Side-chain swaps in a minibinder against a PAS domain-containing protein

The site on this target, a PAS domain-containing protein from Paremcibacter congregatus, is mostly helical and rich in leucine and isoleucine, with scattered aromatic and polar groups. A binder has to shield that oily surface from water without stranding a polar group or forcing atoms together.

Target sequence: MALEMVDILTLNKQTKNIMDAVSSLVVVMDEGGRITYINQACTDITGYCFSDVEGRYIWDFLFCPVYAAEARRAFHDLISTHKPCHGKTVWRARDGTSNLISWSSQVIKGASDDKISVIATGVGVSQQAVAALGIDGIAHDFNNLLTVIIGNLEILQDYVKAPEGHALIGDAIISAGQGARLIESLCRNNG

Starting binder: HRRRDDDDDEDETEEERRRRRRHRRRLRESIRKLAEIREKFIETGNPELAEQAEETINSLLALLQ

Backbone model:
């Protein structure tokens, strides 16, 4: 019964030493999605030790809420199909910093032959690389939205008669333009 | 606050009023999207851009009141 998990953990002084020596993140979960193991790399990047996370769902506290539903769906698909999956997610550490994780997951045997577990392995990306990758995608979305905002404001100027309304529209256009210039400055400096 | 929408209508045609309301609705929708982007800037460690998104939100809110 416990031999499969104990075999991992009991042969495991060498295995644990190997997992702790690699920079890869390792998380093991039961078939319900509750955490049953994390390696030292997870603790180093997140600031959570195993006792903080044991038995909890990974999508309830490491993921930003916008990603939690997708993560839960991906877990259910993995359990039902047994097909390995891959992805990138942003994990939020105890200190509030964000880390982009490139991960893969697959089903393994659990504590007994009738039960399964999920092993997820990942590579953490440096915080500077996370910021650069995150800002490129978000900056694109922000610029597109600023373009839409400015376009609507320019059209609205034709339908606003009061001078105070024109001043407010002008202020909003200036603010949106400052956002676009800030992004351009950051992208240029990244070259 | 509805005062500016109603008070500015006296010389406005019905078509102009419909277009003005459409673009104001689109700007309100843009505020919701800006709030989501602001949260993403915070989550990715970009507070200067989050501040700029917030300033743009506040400018639009002032206009739409």
């Amino acid at each position: 019964m416990a031999l499969e998990m104990v075999d991992i953990l009991t042969l495991n002084k060498q295995t644990k030493n190997i997992m702790d020596a690699v920079s890869s993140l390792v998380v093991v979960m039961d078939e319900g999605g509750r955490i049953t193991y994390i390696n030292q790399a997870c603790t180093d990047i997140t600031g959570y030790c195993f006792s903080d996370v044991e038995g909890r769902y990974i999508w309830d506290f490491l993921f930003c809420p916008v990603y939690a539903a997708e993560a839960r769906r991906a877990f259910h698909d993995l359990i039902s199909t047994h097909k390995p999956c891959h992805g990138k997610t942003v994990w939020r550490a105890r200190d509030g910093t964000s880390n982009l994780i490139s991960w893969s997951s697959q089903v393994i045997k659990g504590a007994s032959d009738d039960k399964i577990s999920v092993i997820a392995t990942g590579v953490g990306v440096s915080q500077q690389a996370v910021a650069a990758l995150g800002i490129d995608g978000i900056a694109h979305d922000f610029n597109n939205l600023l373009t839409v905002i400015i376009g609507n404001l320019e059209i609205l100027q034709d339908y606003v008669k009061a001078p105070e309304g024109h001043a407010l529209i002008g202020d909003a256009i200036i603010s949106a333009g400052q956002g676009a210039r800030l992004i351009e400055s950051l992208c240029r400096n990244n070259g | 606050h509805r005062r500016r929408d109603d008070d500015d209508d006296e010389d406005e045609t019905e078509e102009e009023r419909r277009r003005r309301r459409r673009h104001r609705r689109r700007l309100r929708e843009s505020i919701r999207k800006l709030a989501e982007i602001r949260e993403k800037f915070i989550e990715t460690g970009n507070p200067e851009l989050a501040e700029q998104a917030e300033e743009t939100i506040n400018s639009l809110l002032a206009l739409l009141q």

The binder has 65 residues and lays two helices against the site, so any residue numbered above 65 belongs to the target. Every structure and outcome here is an in silico prediction based on how a model rates the interface, and none is measured. Each step applies swaps to the reference, the best binder so far, which at first is the starting design.

Step 1. F41V/Q52T replaces Phe41, which rests on the target's Ile138 and Phe142, and Gln52, which hydrogen bonds to Ser175 and lies against Gln178 and Gly179. Predicted affinity falls sharply, and both swaps are dropped. The model cannot place the variant reliably. Valine probably covers less nonpolar surface than the ring does, although threonine's branched side chain could also be responsible.

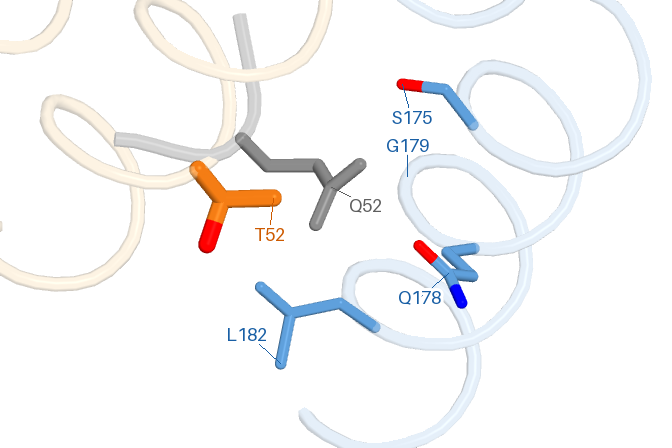
Q52T, with the variant laid onto the earlier pose, shows the old side chain in gray, the new one in orange and target Ser175, Gln178, Gly179 and Leu182 in blue. These views use one predicted model apiece and draw its polar contacts as dashes; only those that persist from model to model count as bonds in the text.

Step 2. R4A/L49A removes a loop arginine with no lasting target contact and trims Leu49, which sits among the target's Ile135, Leu182, Ile183 and Leu186. Predicted affinity is much lower, so the reference stays. No dependable complex emerges. The likelier cause is Ala49, whose methyl group would leave this hydrophobic pocket largely empty.

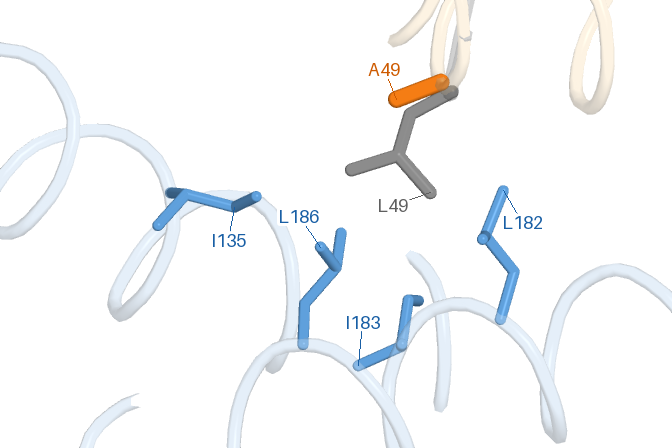
L49A appears with target Ile135, Leu182, Ile183 and Leu186, the variant overlaid on the earlier pose.

Step 3. R4S/L49K changes the same loop arginine and the same pocket-filling leucine. Again predicted affinity falls steeply, and neither swap is kept. The binding pose is uncertain. Lysine has the length to enter the pocket, but would presumably bring a charge among hydrocarbon side chains that cannot compensate it.

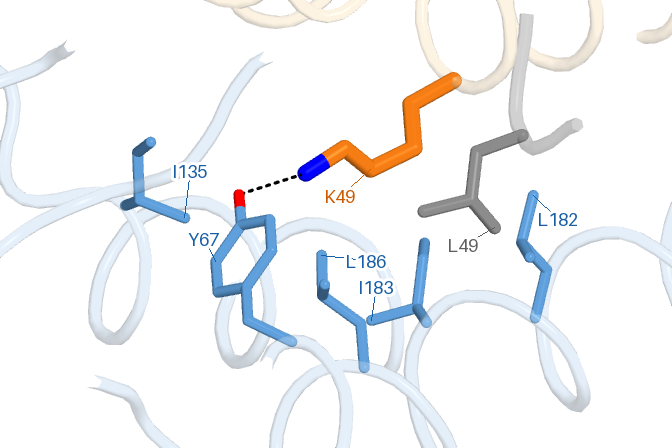
L49K is drawn with target Tyr67, Ile135, Leu182, Ile183 and Leu186.

Step 4. A53V/S59E alters two residues of the second helix: Ala53 touches the target's Phe142, and Ser59 touches Ala172. The pair is discarded, with predicted affinity far lower. The model finds no convincing placement. Both replacements are larger, so crowding is plausible, and Glu59 might also be repelled by the nearby Asp171.

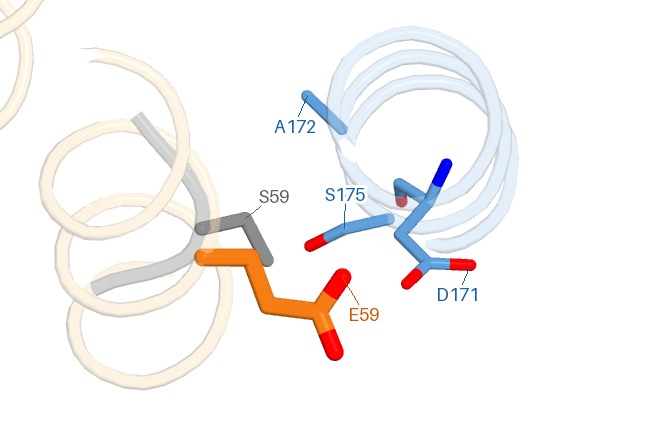
S59E is shown near target Asp171, Ala172 and Ser175, with the variant superposed on the earlier pose.

Step 5. R4V/A53L changes Arg4, which has no steady partner, and Ala53, which abuts the target's Phe142. Predicted affinity falls a long way, and the reference holds. There is no trustworthy pose to inspect, but a second enlargement of Ala53 with the same result suggests little room beside that ring.

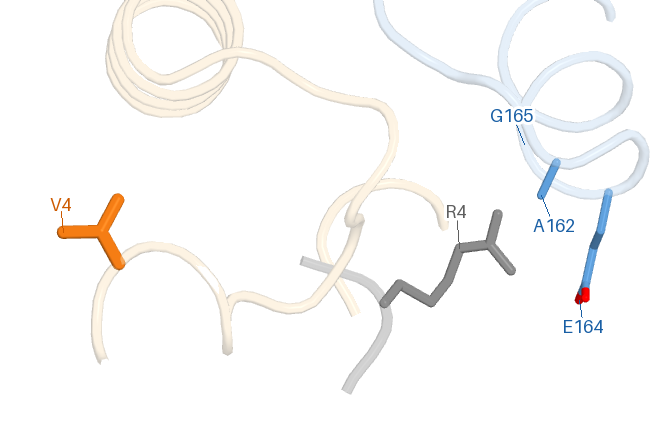
R4V is shown with target Ala162, Glu164 and Gly165, the variant laid onto the earlier pose.

Step 6. K40M/E48T replaces Lys40, which leans on the target's Ile138, and Glu48, which only grazes Leu182. Predicted affinity is far lower, and the swaps are set aside. The variant has no well-defined binding mode. These modest contacts do not explain so large a loss.

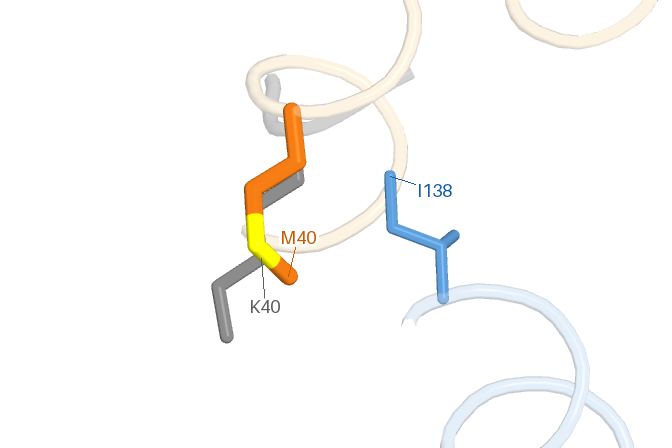
K40M is drawn beside target Ile138.

Step 7. L34V/L60W changes two leucines flanking the target's Ile149; Leu34 also meets Phe142 and Leu145, while Leu60 meets Leu153. A large fall in predicted affinity follows, and the reference is unchanged. The model cannot dock this variant with confidence. Valine may leave a gap and tryptophan may overfill its space, and either could suffice.

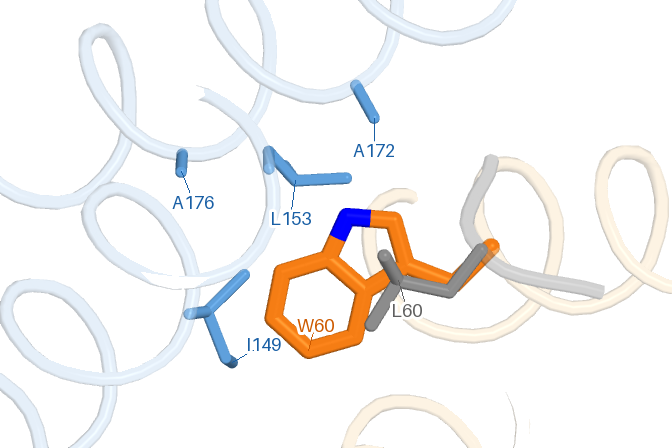
L60W appears with target Ile149, Leu153, Ala172 and Ala176, the variant overlaid on the earlier pose.

Step 8. R26Q/A53L replaces Arg26, which lies along the target's Asn152, and Ala53, next to Phe142. Predicted affinity falls heavily, so neither is retained. The pose is again unresolved. Leu53 has now given this result with two different partners, which points to its bulk as the shared cause.

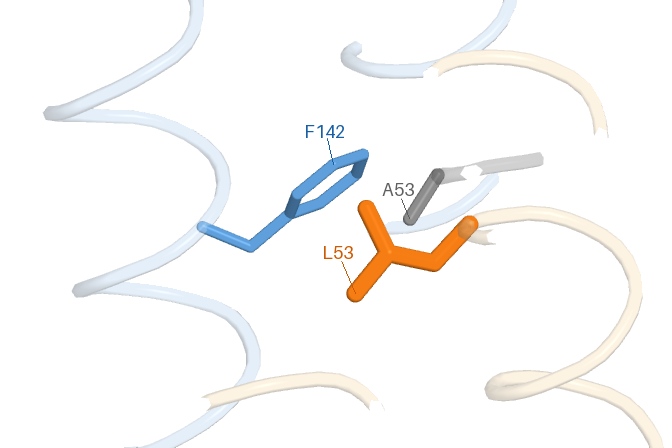
A53L is drawn against target Phe142.

Step 9. R20Y/E39M changes two residues of the first helix: Arg20 lies over the target's Leu156 and Tyr159, and Glu39 has no consistent contact. Predicted affinity rises, and this variant becomes the reference. The pose shifts, Tyr20 keeps both of arginine's partners, and the binder's His23 now reaches Leu156. An aromatic ring plausibly suits this patch better than a charged chain. Met39 makes no steady contact, though a contribution from it cannot be excluded.

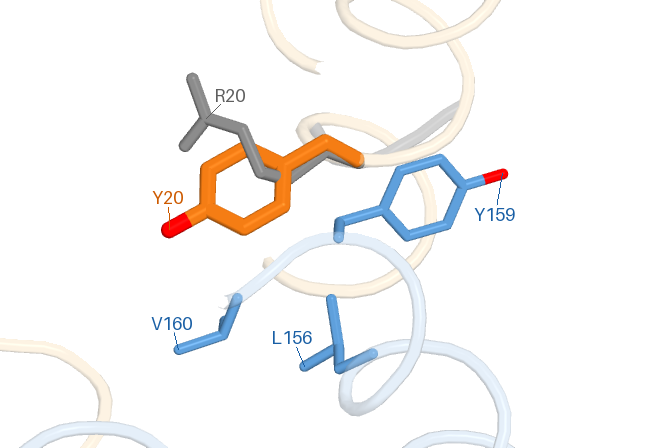
R20Y is shown with target Leu156, Tyr159 and Val160, the old binder laid onto the new pose.

Step 10. R19M/L61Q replaces Arg19, which both hydrogen bonds to and rests on the target's Tyr159, and Leu61, which has no regular target partner. Predicted affinity is higher, and both swaps are carried forward. Met19 still lies against Tyr159 without the hydrogen bond, Gln61 stays off the interface, and Glu48 loses its contact with Leu182. Nonpolar cover of the ring may matter more than the bond, or fewer like charges may steady the arginine-rich helix.

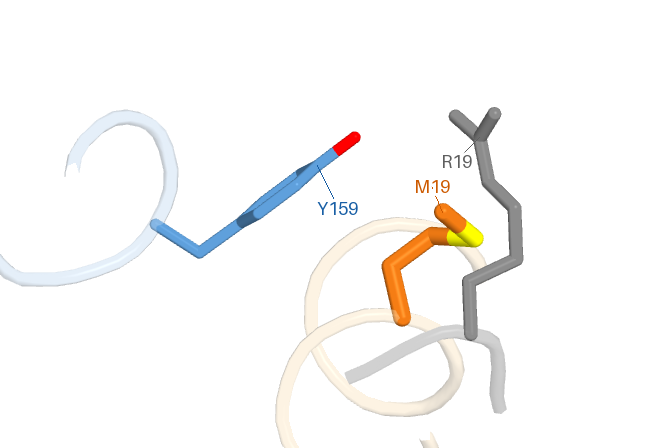
R19M appears beside target Tyr159, with the old binder superposed on the new pose.

Step 11. A53V/A62Q changes Ala53, against the target's Phe142, and Ala62, which just brushes Leu168. Predicted affinity falls substantially, and the reference stands. Val53 still touches Phe142, Gln62 has no steady partner, and Gln52 picks up Ile183. On the first helix, however, Phe41 loses Phe142, Leu27 loses Ile149 and Arg24 loses Leu156. The larger residue at 53 seems to wedge that helix away, in keeping with the earlier steps at this position.

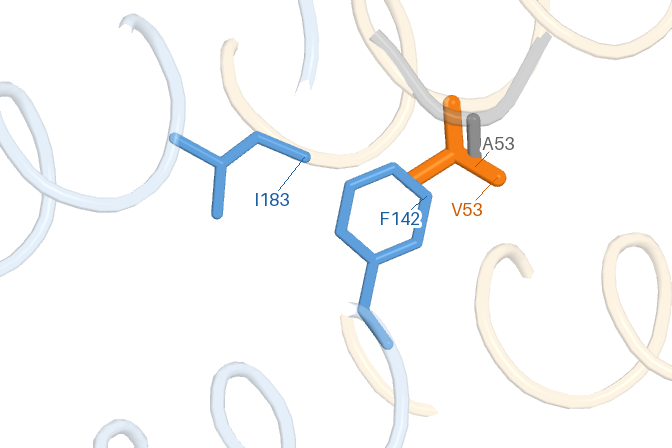
A53V is shown with target Phe142 and Ile183, the old binder overlaid on the new pose.

Step 12. E10P/Q52S replaces Glu10, a loop residue without a steady contact, and Gln52, which here hydrogen bonds to the backbone of the target's Ser175 and touches Gln178, Gly179 and Leu182. Predicted affinity rises, giving a new reference. Pro10 remains off the target, while Ser52 trades all of glutamine's contacts for one with Phe142. A small, unbranched residue may let the helix seat more comfortably, or proline may help by restricting the loop. The glutamine's hydrogen bond appears dispensable, so its loss alone is unlikely to explain step 1.

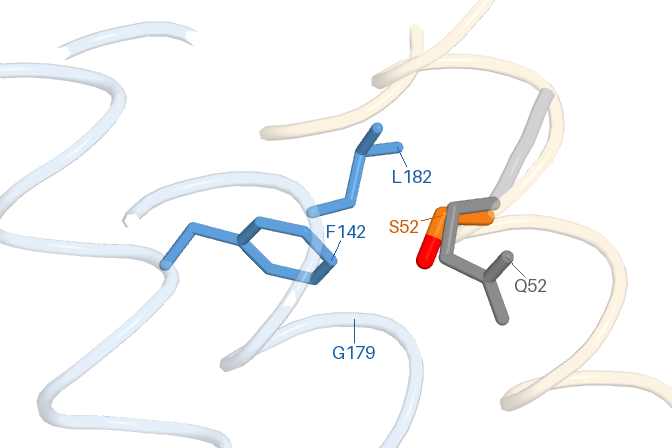
Q52S is drawn with target Phe142, Gly179 and Leu182, the old binder laid onto the new pose.

Step 13. H23Y/K33E changes His23, which hydrogen bonds to the target's Asn152 and contacts Ile155, and Lys33, which lies on Leu145. Predicted affinity is about the same, and the reference is retained. Tyr23 spans Asn152, Ile155 and Leu156 without the hydrogen bond, so extra packing may offset the lost polar contact. Glu33 still touches Leu145, probably through the hydrocarbon stem it shares with lysine.

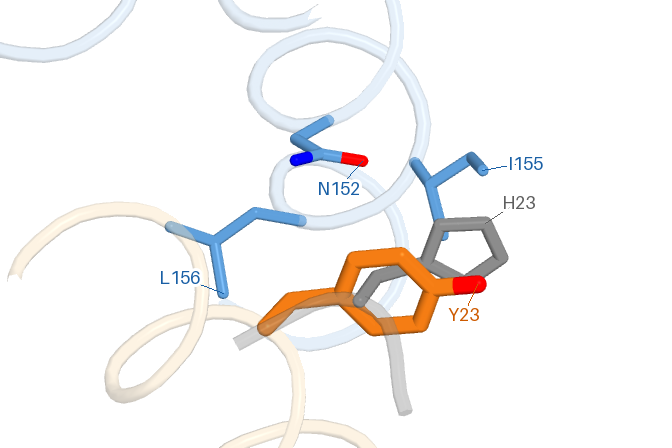
H23Y is shown with target Asn152, Ile155 and Leu156.

Step 14. M19W/L49V replaces Met19, on the target's Tyr159, and Leu49, now among Leu182, Ile183 and Leu186. Predicted affinity is much lower, and the pair is not adopted. Trp19 adds Ile155, Val49 exchanges Leu186 for Phe142, and Phe41 gains Ile183, but Tyr20 loses Tyr159 and Arg24 loses Leu156. Valine probably underfills the pocket, as alanine would, though tryptophan may also crowd its neighbor Tyr20.

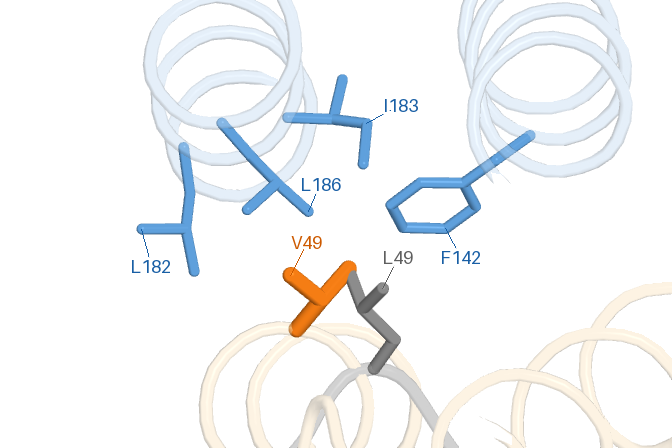
L49V appears with target Phe142, Leu182, Ile183 and Leu186.

Step 15. D8L/E43A changes Asp8, a loop residue with no stable partner, and Glu43, which skims the target's Tyr67 and Leu100. Predicted affinity hardly moves, so the swaps are not carried on. Leu8 finds no partner either, Ala43 lightly touches Val90 and Ser98, and Met39 gains Tyr67. These peripheral contacts appear to count for little.

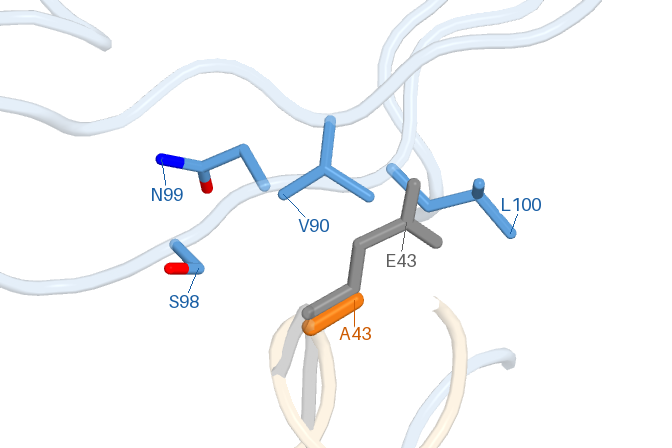
E43A is shown with target Val90, Ser98, Asn99 and Leu100, the old binder superposed on the new pose.

Step 16. L34F/K40I replaces Leu34, set among the target's Phe142, Leu145 and Ile149, and Lys40, on Ile138. Predicted affinity falls markedly, leaving the reference in place. The pose shifts and contacts are added: Phe34 reaches Leu146, Ile40 reaches Leu100, Leu27 gains Leu156 and Met39 gains Val90. Yet Phe41 loses Ile135 and Ala53 loses Phe142, so the new side chains may push the binder out of its close fit. Either swap could be responsible, and position 40 also lost its lysine in step 6.

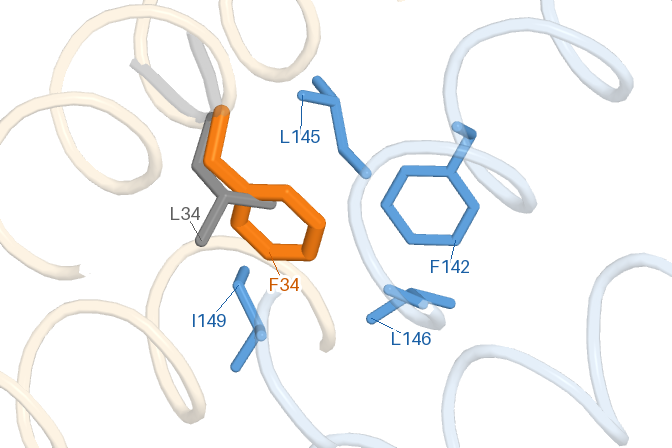
L34F is drawn with target Phe142, Leu145, Leu146 and Ile149, the old binder overlaid on the new pose.

Step 17. H23Y/A35K revisits His23, with its hydrogen bond to the target's Asn152 and its contact with Ile155, and changes Ala35, which has no steady contact. Predicted affinity is essentially unchanged, and the reference remains. Tyr23 again covers Asn152, Ile155 and Leu156, and Lys35 stays clear of the target. Two level results suggest that histidine and tyrosine serve about equally here.

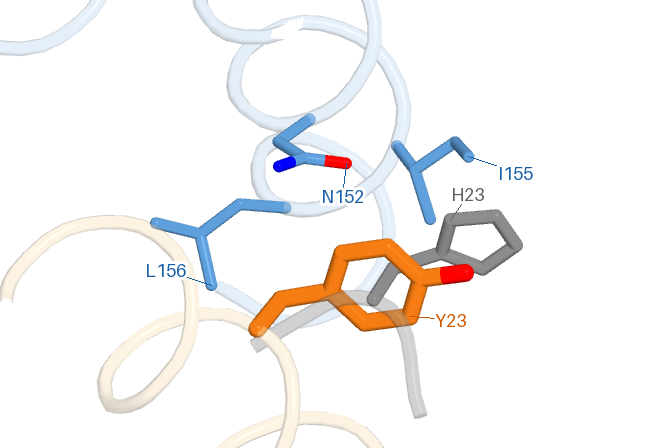
H23Y appears with target Asn152, Ile155 and Leu156.

The best design overall is the one from step 12, carrying E10P/R19M/R20Y/E39M/Q52S/L61Q. Its predicted affinity is far higher than that of the start, and its interface is modelled with confidence.

Final binder: HRRRDDDDDPDETEEERRMYRRHRRRLRESIRKLAEIRMKFIETGNPELAESAEETINSLQALLQ

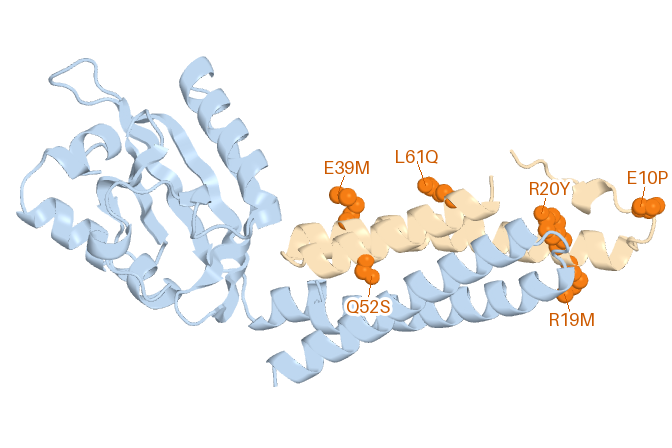
The final complex shows the target in pale blue, the binder in pale orange and the side chains that differ from the start as orange spheres.

The predictions favor a closely fitted nonpolar core. On the binder's first helix, Leu27, Leu34, Ile37 and Phe41 cover the target's ridge from Ile135 to Leu153. On the second, Leu49 fills the pocket at Leu182, Ile183 and Leu186, Ala53 sits against Phe142, and Leu60 and Leu63 cover Ile149, Leu153, Leu168 and Ile169. The evidence is most consistent for leucine at 49 and for nothing larger than alanine at 53, although every swap was tested in a pair.

Around that core, the favored design has methionine at 19 and tyrosine at 20 over the target's Tyr159, and a small serine at 52. Position 23 accepts histidine or tyrosine. Polar links join Thr56 to the target's Ser175, His23 to Asn152 and the backbone of Ile42 to Tyr67, and Asp9 forms a salt bridge with Lys161; of these binder residues, only His23 was varied.

The predictions weigh against shortening or charging position 49 and against enlarging position 53. With less certainty, they also disfavor resizing Leu34, Phe41 or Leu60 and replacing Lys40 with a nonpolar residue. Added contacts do not appear to help when they come at the expense of the core's fit.